Side-chain substitutions in a nanobody against a cupin domain

The starting design was a nanobody (VHH) modelled against the loops of a cupin type-1 domain-containing protein from Chloroflexota, which it met with all three CDRs and part of its framework. All structures and binding changes described here were predicted by computer, not measured in the lab.

Target sequence: MAECKVVRANDLEVEINSGAMTRLAGVSEGLVGASGIHLAVATIPPGCASSPHYHVNCESAIYVSKGRGRFVIGDNLDNPLVINQGDFIYVPAEAVHQPVNDGDEPLELIVARNTPVEIVVEVEKRTAQA

Starting nanobody: EVQLVESGGRLVRTGGSLRLSCAASGRLSDFNFAGWFRQAPGKEREVVAAIRVSTGKAWHADFVKGRFTISRDNAKNTVYLQMNSLKPEDTAVYYCAATSFGARSGYYEYWGQGTQVTVSS

A model of the two together, with the target as the first chain:
Amino acid sequence: MAECKVVRANDLEVEINSGAMTRLAGVSEGLVGASGIHLAVATIPPGCASSPHYHVNCESAIYVSKGRGRFVIGDNLDNPLVINQGDFIYVPAEAVHQPVNDGDEPLELIVARNTPVEIVVEVEKRTAQA
Amino acid sequence: EVQLVESGGRLVRTGGSLRLSCAASGRLSDFNFAGWFRQAPGKEREVVAAIRVSTGKAWHADFVKGRFTISRDNAKNTVYLQMNSLKPEDTAVYYCAATSFGARSGYYEYWGQGTQVTVSS
Repeated sequence: MAECKVVRANDLEVEINSGAMTRLAGVSEGLVGASGIHLAVATIPPGCASSPHYHVNCESAIYVSKGRGRFVIGDNLDNPLVINQGDFIYVPAEAVHQPVNDGDEPLELIVARNTPVEIVVEVEKRTAQA
Repeated sequence: EVQLVESGGRLVRTGGSLRLSCAASGRLSDFNFAGWFRQAPGKEREVVAAIRVSTGKAWHADFVKGRFTISRDNAKNTVYLQMNSLKPEDTAVYYCAATSFGARSGYYEYWGQGTQVTVSS
């Protein structure tokens, strides 16, 4: 029988550590043997963003634990939704999105997914016509 | 077209200080954020500090907090990085970057060529 586990904040699994963001998992297959869910914290410094992308095989639920920014959506990345601390975001599979930190402090997102294995497709940015 | 040009990188001893400058070819006030990044050999580029150009509100990465200070002077179209208490691990090429958040929002779009900072033991 599987046991309940606590993962301490200093024991998170590094999934991304780039100049534009970090993503640290607290619940994953690798860390706790999870098979159906994944939970991570993503941190985006001021003026930074993740790459535009979508996930082929999972839904995501996101909680904004700190900071503010924009969650840019739409196939052309032309619909910016304002996000603030305390907000919740639903991301269906195959929905193109890009979290953006246009605030003065780190943007911290708690990201849950309904699969431990994701297939991510990055999308080229499109420049709006003048 | 916007150009950013860094200056001030040089060899210094551990514990020393440097001030880096970044001159913008256009109006600095046209940007939302400016920042300093660094890249050491064999490592990924990482953000060191960022500043909201309109207000001067600064943010510093934890690994430089208390030692480095970003600032800007909109009248001179210049961004600065004051670097104190330098350590050998601060050795890197330092890049100035800026973003205007237009149709390319959210990531730093404009980059300088970099200036080398070397901290000797």

Numbering runs sequentially along each chain and follows no antibody scheme. The nanobody's F33 (CDR1), V47 (framework), W59 (CDR2), F101 and Y108 (both CDR3) gathered around the target loop from P45 to C48. Its R52 and K57, in CDR2, reached an acidic target loop bearing D102 and D104. Elsewhere, the backbone of binder R45 hydrogen-bonded to that of target G19, and binder Y107 rested on target A20.

The first mutant, R52Y, replaced an arginine that formed a salt bridge with target D104 and a hydrogen bond to the backbone of D102, though it lay near the target's positive R68. It ranked far worse than the start. No reliable pose emerged, so the loss of those polar bonds was only a plausible cause.

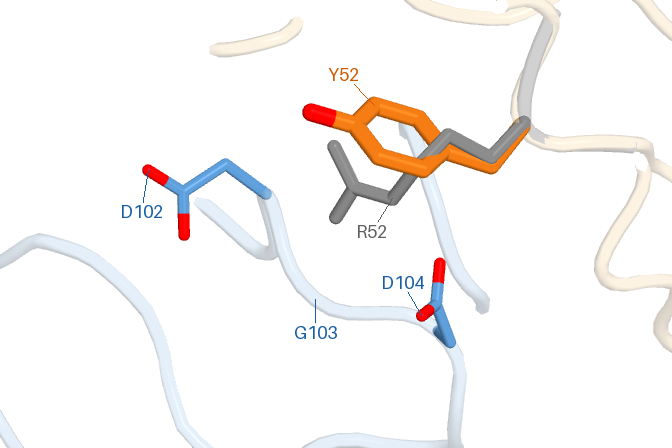
R52Y laid onto the earlier design's pose, with the old side chain in gray, the new one in orange and target D102, G103 and D104 in blue. In every panel, a dashed line is a polar contact in that particular model; some don't hold up in repeat predictions, and the text doesn't count them.

F33R altered the CDR1 ring that lay against target P46, G47 and D102. The substitution was computed to be highly unfavorable. This mutant could not be placed with confidence either, but a flexible, charged chain was probably a poor replacement for a flat ring against proline and glycine.

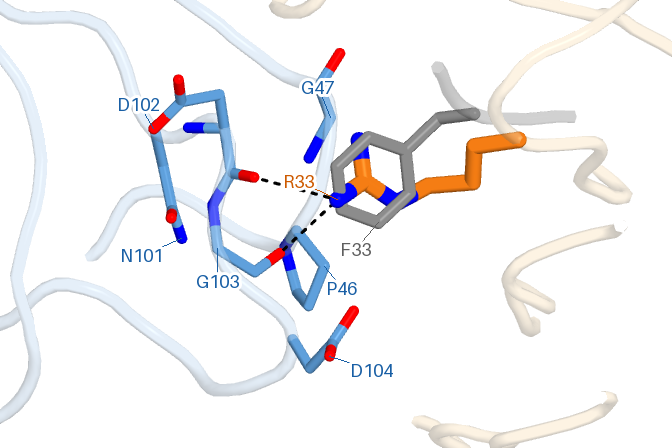
F33R with target P46, G47 and N101 through D104.

In CDR3, R104K exchanged an arginine that only grazed target K125 and T127. The mutant ranked better and became the current lead. The lysine made no lasting contact with the target, so no new interaction explained the gain.

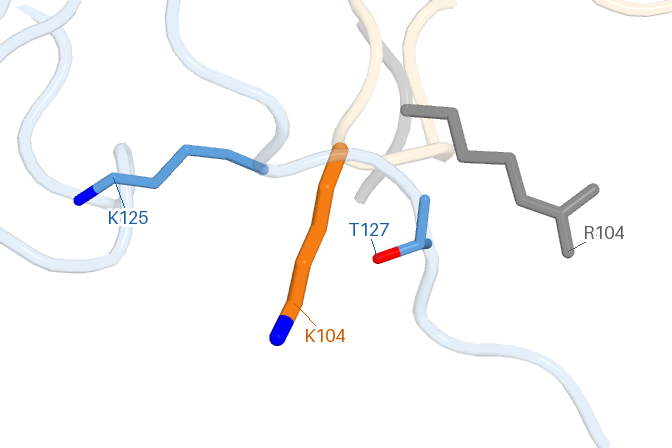
R104K with target K125 and T127.

T99S removed a methyl group from a CDR3 threonine in light contact with target G47. It was inferior to the current lead by the score. Serine still brushed G47, but binder F101 no longer packed there, perhaps because the smaller side chain supported CDR3 less well.

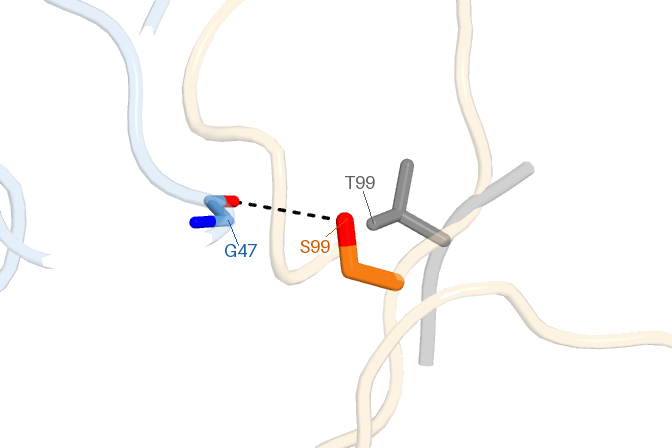
T99S with target G47.

Y108E put an acid in place of the CDR3 tyrosine that hydrogen-bonded to the backbone of target P46 and lay on G47 and C48. This mutant ranked far better and became the current lead, with R104K retained. The glutamate only just reached target K125, but the whole nanobody shifted. Binder T99 gained a hydrogen bond to the backbone of target G47, while binder F37 and Y107 settled on target A20 and C48, respectively. Binder R45 lost its bond to target G19, and R52 its packing on target D104. The benefit probably came from this new seating more than from any contact of the glutamate itself.

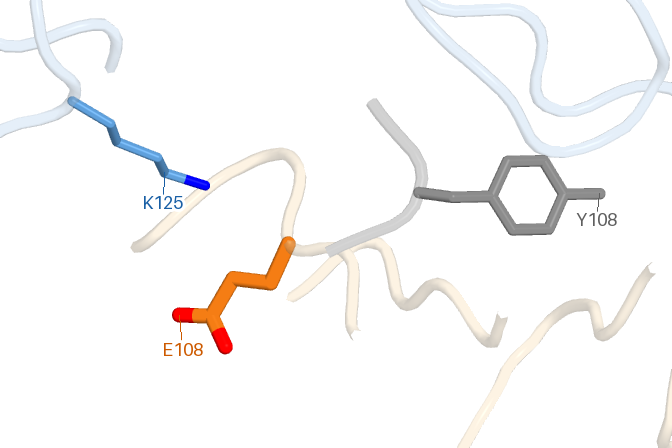
Y108E with target K125, the old binder laid onto the new pose.

T99Y introduced a large ring where threonine now both touched target G47 and bonded to its backbone. Predicted binding was essentially unchanged, and the current lead was kept. The tyrosine packed on G47 without the bond, and binder F101 lost its contact there. Binder Y107, however, gained a hydrogen bond to the same residue's backbone, which may have compensated.

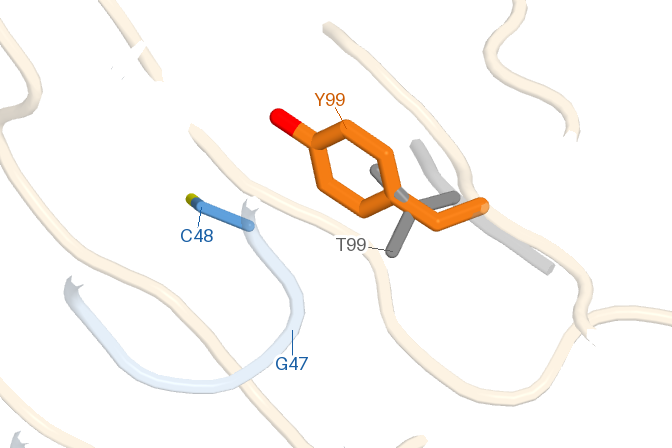
T99Y with target G47 and C48.

T99D placed a negative charge at the same contact with target G47. It was predicted to diminish binding. Aspartate scarcely reached G47, and the pose moved: binder V47 gained target C48, but binder W59, F101 and Y107 lost target P106, G47 and C48, respectively. A carboxylate is costly to bury and cannot donate a hydrogen bond, which may have made it a poor neighbor for this stretch of backbone.

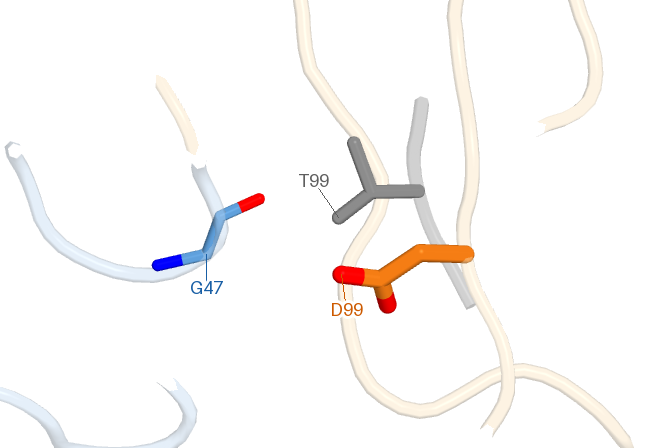
T99D with target G47.

R52Y was then made in the current lead, where the arginine still bonded to the backbone of target D102 and paired with D104. The mutant was far inferior by the score. Tyrosine made only marginal contact with D104. Binder K57 took up a salt bridge with that aspartate and binder F101 gained target N101, yet these did not make up the loss. The acidic loop appeared to favor arginine's combination of charge and hydrogen bonding at position 52.

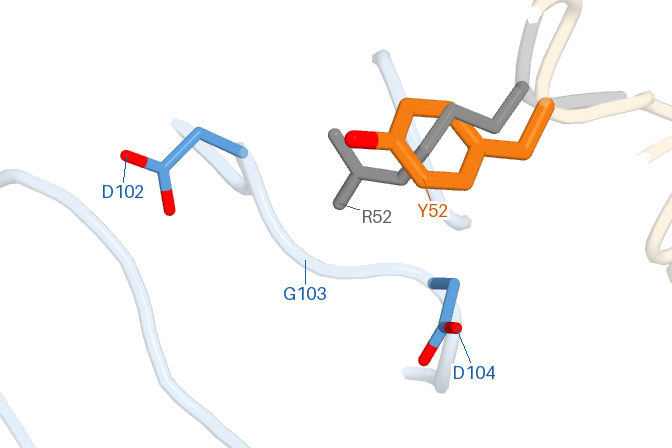
R52Y with target D102, G103 and D104.

A103E added an acid at a CDR3 position that had no consistent contact with the target. The substitution was computed to be favorable, and it joined R104K and Y108E in the current lead. The glutamate merely skimmed target P80, too little to account for the improvement.

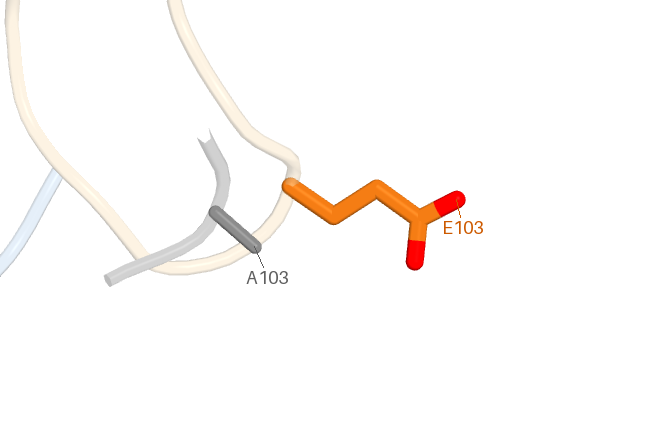
A103E, with no target residue near enough to be drawn.

G102S gave a side chain to the neighboring glycine, whose backbone hydrogen-bonded to target R70. The mutant ranked about level with the current lead and was not carried forward. Serine had no persistent contact with the target, suggesting that the bond had contributed little.

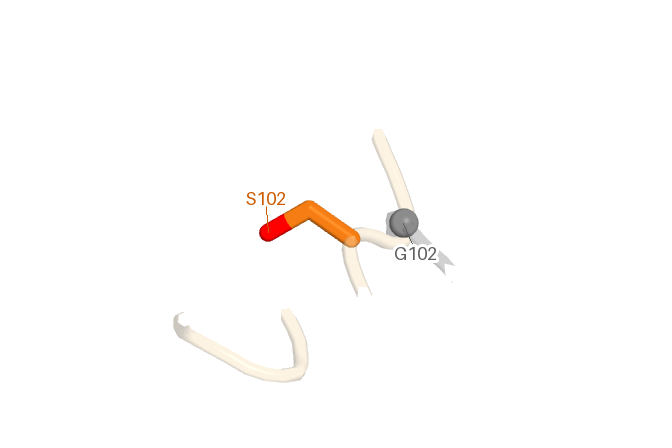
G102S, with no target residue within drawing range.

W59I replaced the CDR2 tryptophan that spanned target P45, P46 and P106. It was predicted to diminish binding sharply. Isoleucine reached only P46. Proline rings stack well on aromatic faces, and a compact branched chain probably could not cover this patch as the broad indole had.

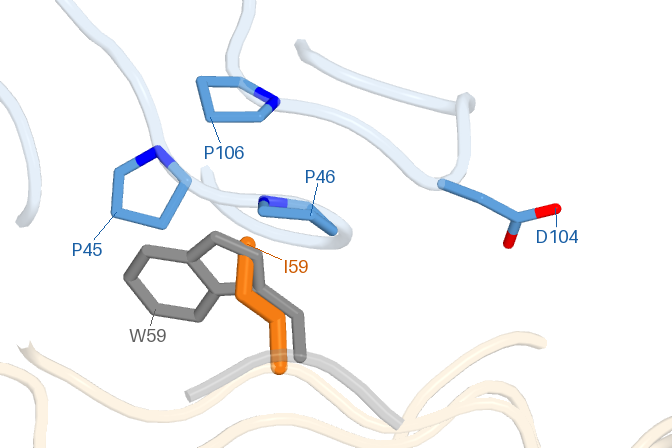
W59I with target P45, P46, D104 and P106.

E108F returned a ring to position 108, where the current lead's glutamate by now formed a salt bridge with target K125. The mutant ranked far worse. Phenylalanine lay on target G47 and C48, as the original tyrosine had, and the pose shifted. Binder R52 regained its packing on target D104, but binder T99 lost its bond to G47, Y107 left C48, and framework E44 left target N17. This partial reversal of Y108E suggested that a ring here competed with the rest of CDR3 for the same target loop, besides forfeiting the charge pair.

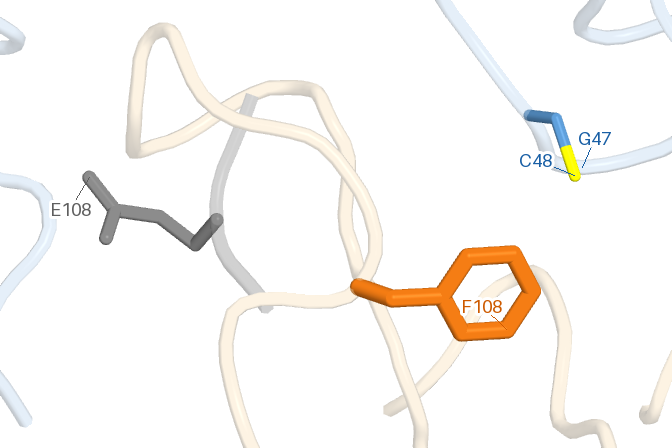
E108F with target G47 and C48, the old binder laid onto the new pose.

F101E exchanged the CDR3 ring that rested on target G47, R70 and D102 for an acid. This was computed to be unfavorable. Glutamate kept contact with R70 but sat near the negative D102. Among other adjustments, binder S105 gained a backbone hydrogen bond to target R70, while binder T99 lost its bond to target G47. Charge repulsion and reduced packing were the likely costs.

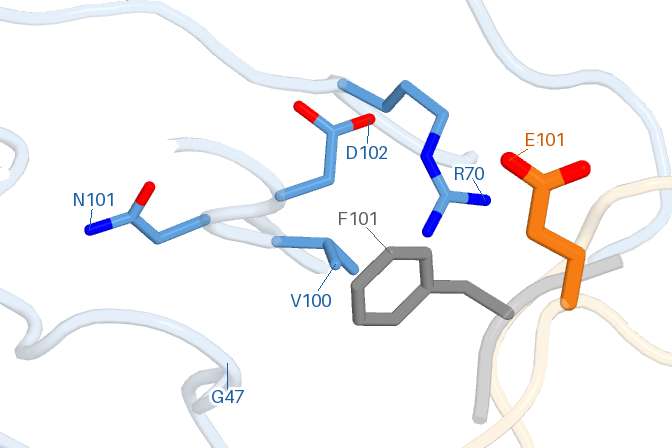
F101E with target G47, R70, V100, N101 and D102.

Y107F removed the hydroxyl from a CDR3 tyrosine nestled against target C48, A49, Q98 and V100. The change was neutral by the score, and the current lead stood. Phenylalanine kept all those contacts and added a backbone hydrogen bond to target K125, while binder Y110 reached target A128. The hydroxyl thus seemed dispensable.

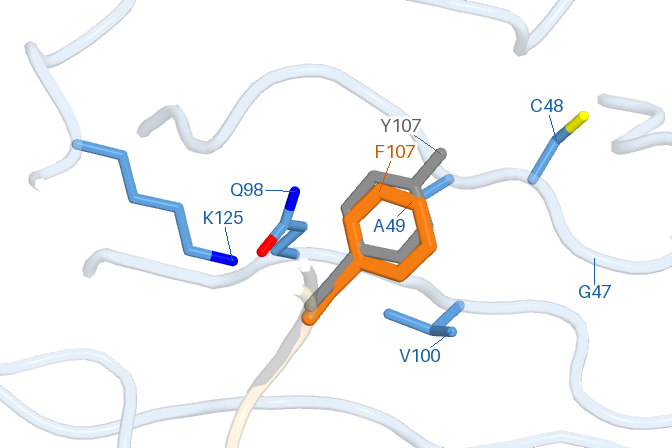
Y107F with target G47, C48, A49, Q98, V100 and K125.

Y107V set a small branched side chain against the same patch. It ranked worse than the current lead. Valine also made the backbone bond to target K125, but of the tyrosine's partners it retained only V100. Extra packing by binder F33 and R52 on the target's acidic loop did not compensate, so the reach of an aromatic ring appeared to matter.

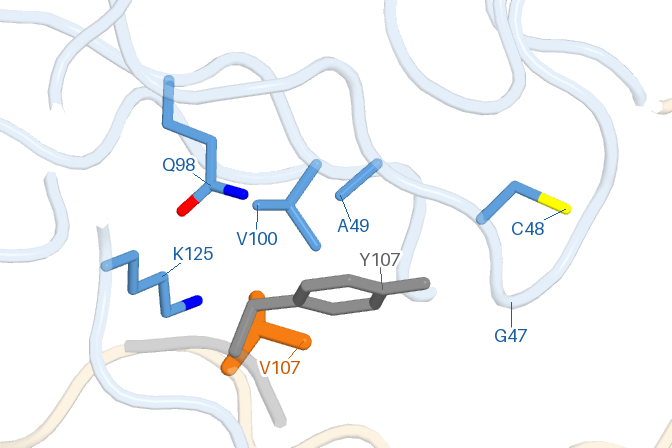
Y107V with target G47, C48, A49, Q98, V100 and K125.

F33T shortened the CDR1 residue that covered target P46 and G47 in the current lead. By the score, the mutant was greatly inferior. Threonine touched only G47, although new hydrogen bonds linked binder R52 to the backbone of target G103, and the backbone of binder G106 to target R70. Together with F33R, this pointed to a need for a broad nonpolar face against target P46.

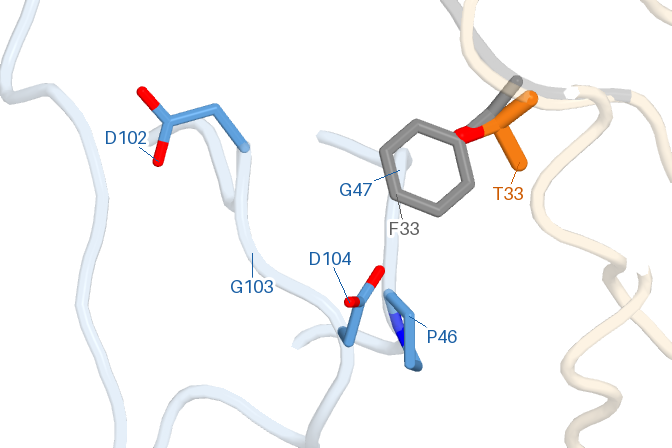
F33T with target P46, G47, D102, G103 and D104.

S105F placed a ring on a CDR3 position with no stable target contact. The prediction was for diminished binding. Phenylalanine found target D78, but the pose moved. Binder W59 lost target P45 and gained E105, binder F37 took up P45, and binder Y107 came off target V100. The new contact seemed to come at the expense of better ones.

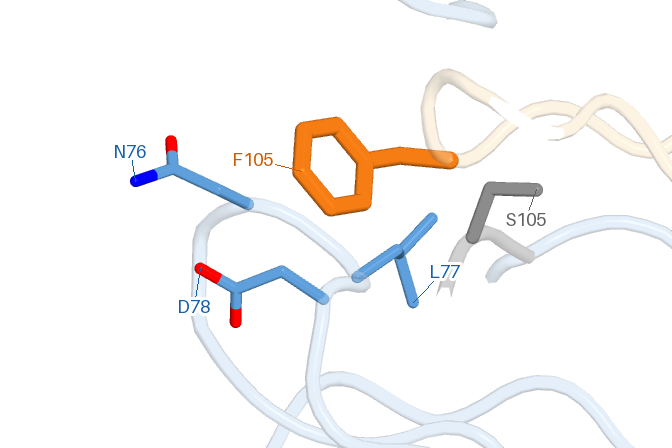
S105F with target N76, L77 and D78.

G106Y enlarged a CDR3 glycine that lightly touched target V72, L77 and K125. It was computed to be unfavorable. Tyrosine packed on target R126 and T127, and binder F33 gained target D102, so the contacts did not explain the decline. The loop may have depended on glycine's small size or backbone freedom.

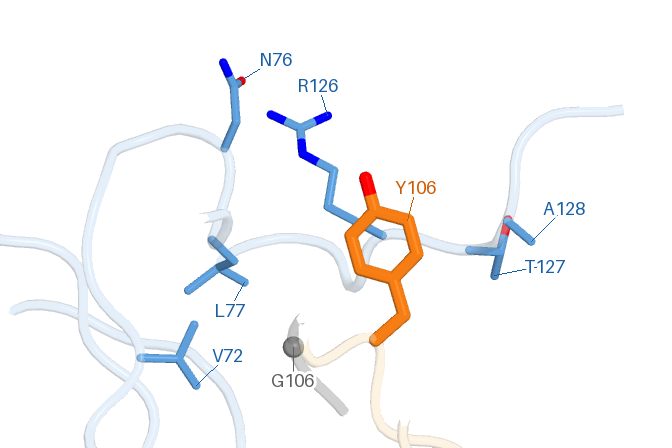
G106Y with target V72, N76, L77, R126, T127 and A128.

The best design overall carried A103E, R104K and Y108E, all in CDR3. It ranked far better than the start, and its interface was predicted with confidence.

Final nanobody: EVQLVESGGRLVRTGGSLRLSCAASGRLSDFNFAGWFRQAPGKEREVVAAIRVSTGKAWHADFVKGRFTISRDNAKNTVYLQMNSLKPEDTAVYYCAATSFGEKSGYEEYWGQGTQVTVSS

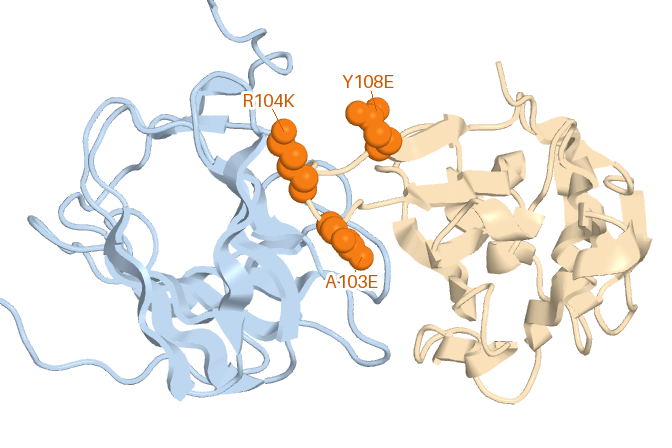
The whole final complex, with the target in pale blue, the binder in pale orange and the side chains that differ from the start as orange spheres.

For this target, the predictions favored a binder that surrounded the loop from P45 to A49 with aromatic rings. Binder F33 covered target P46 and G47, W59 covered P45, P46 and P106, and F101 lay on G47, R70 and D102. Either tyrosine or phenylalanine at binder position 107 suited target C48, A49, Q98 and V100. The favored polar partners were arginine at 52 for target D102 and D104, glutamate at 108 for target K125, and threonine at 99 for the backbone of target G47, with tyrosine tolerated in its place. Glutamate at binder position 103 and lysine at 104 were also preferred, for reasons the contacts left unclear.

The predictions disfavored exchanging the binder's rings at 33, 59, 101 and 107 for smaller or charged side chains, putting tyrosine at 52, or putting serine or aspartate at 99. They also disfavored rings at 105, 106 and 108, even though each of those rings found target residues to pack against.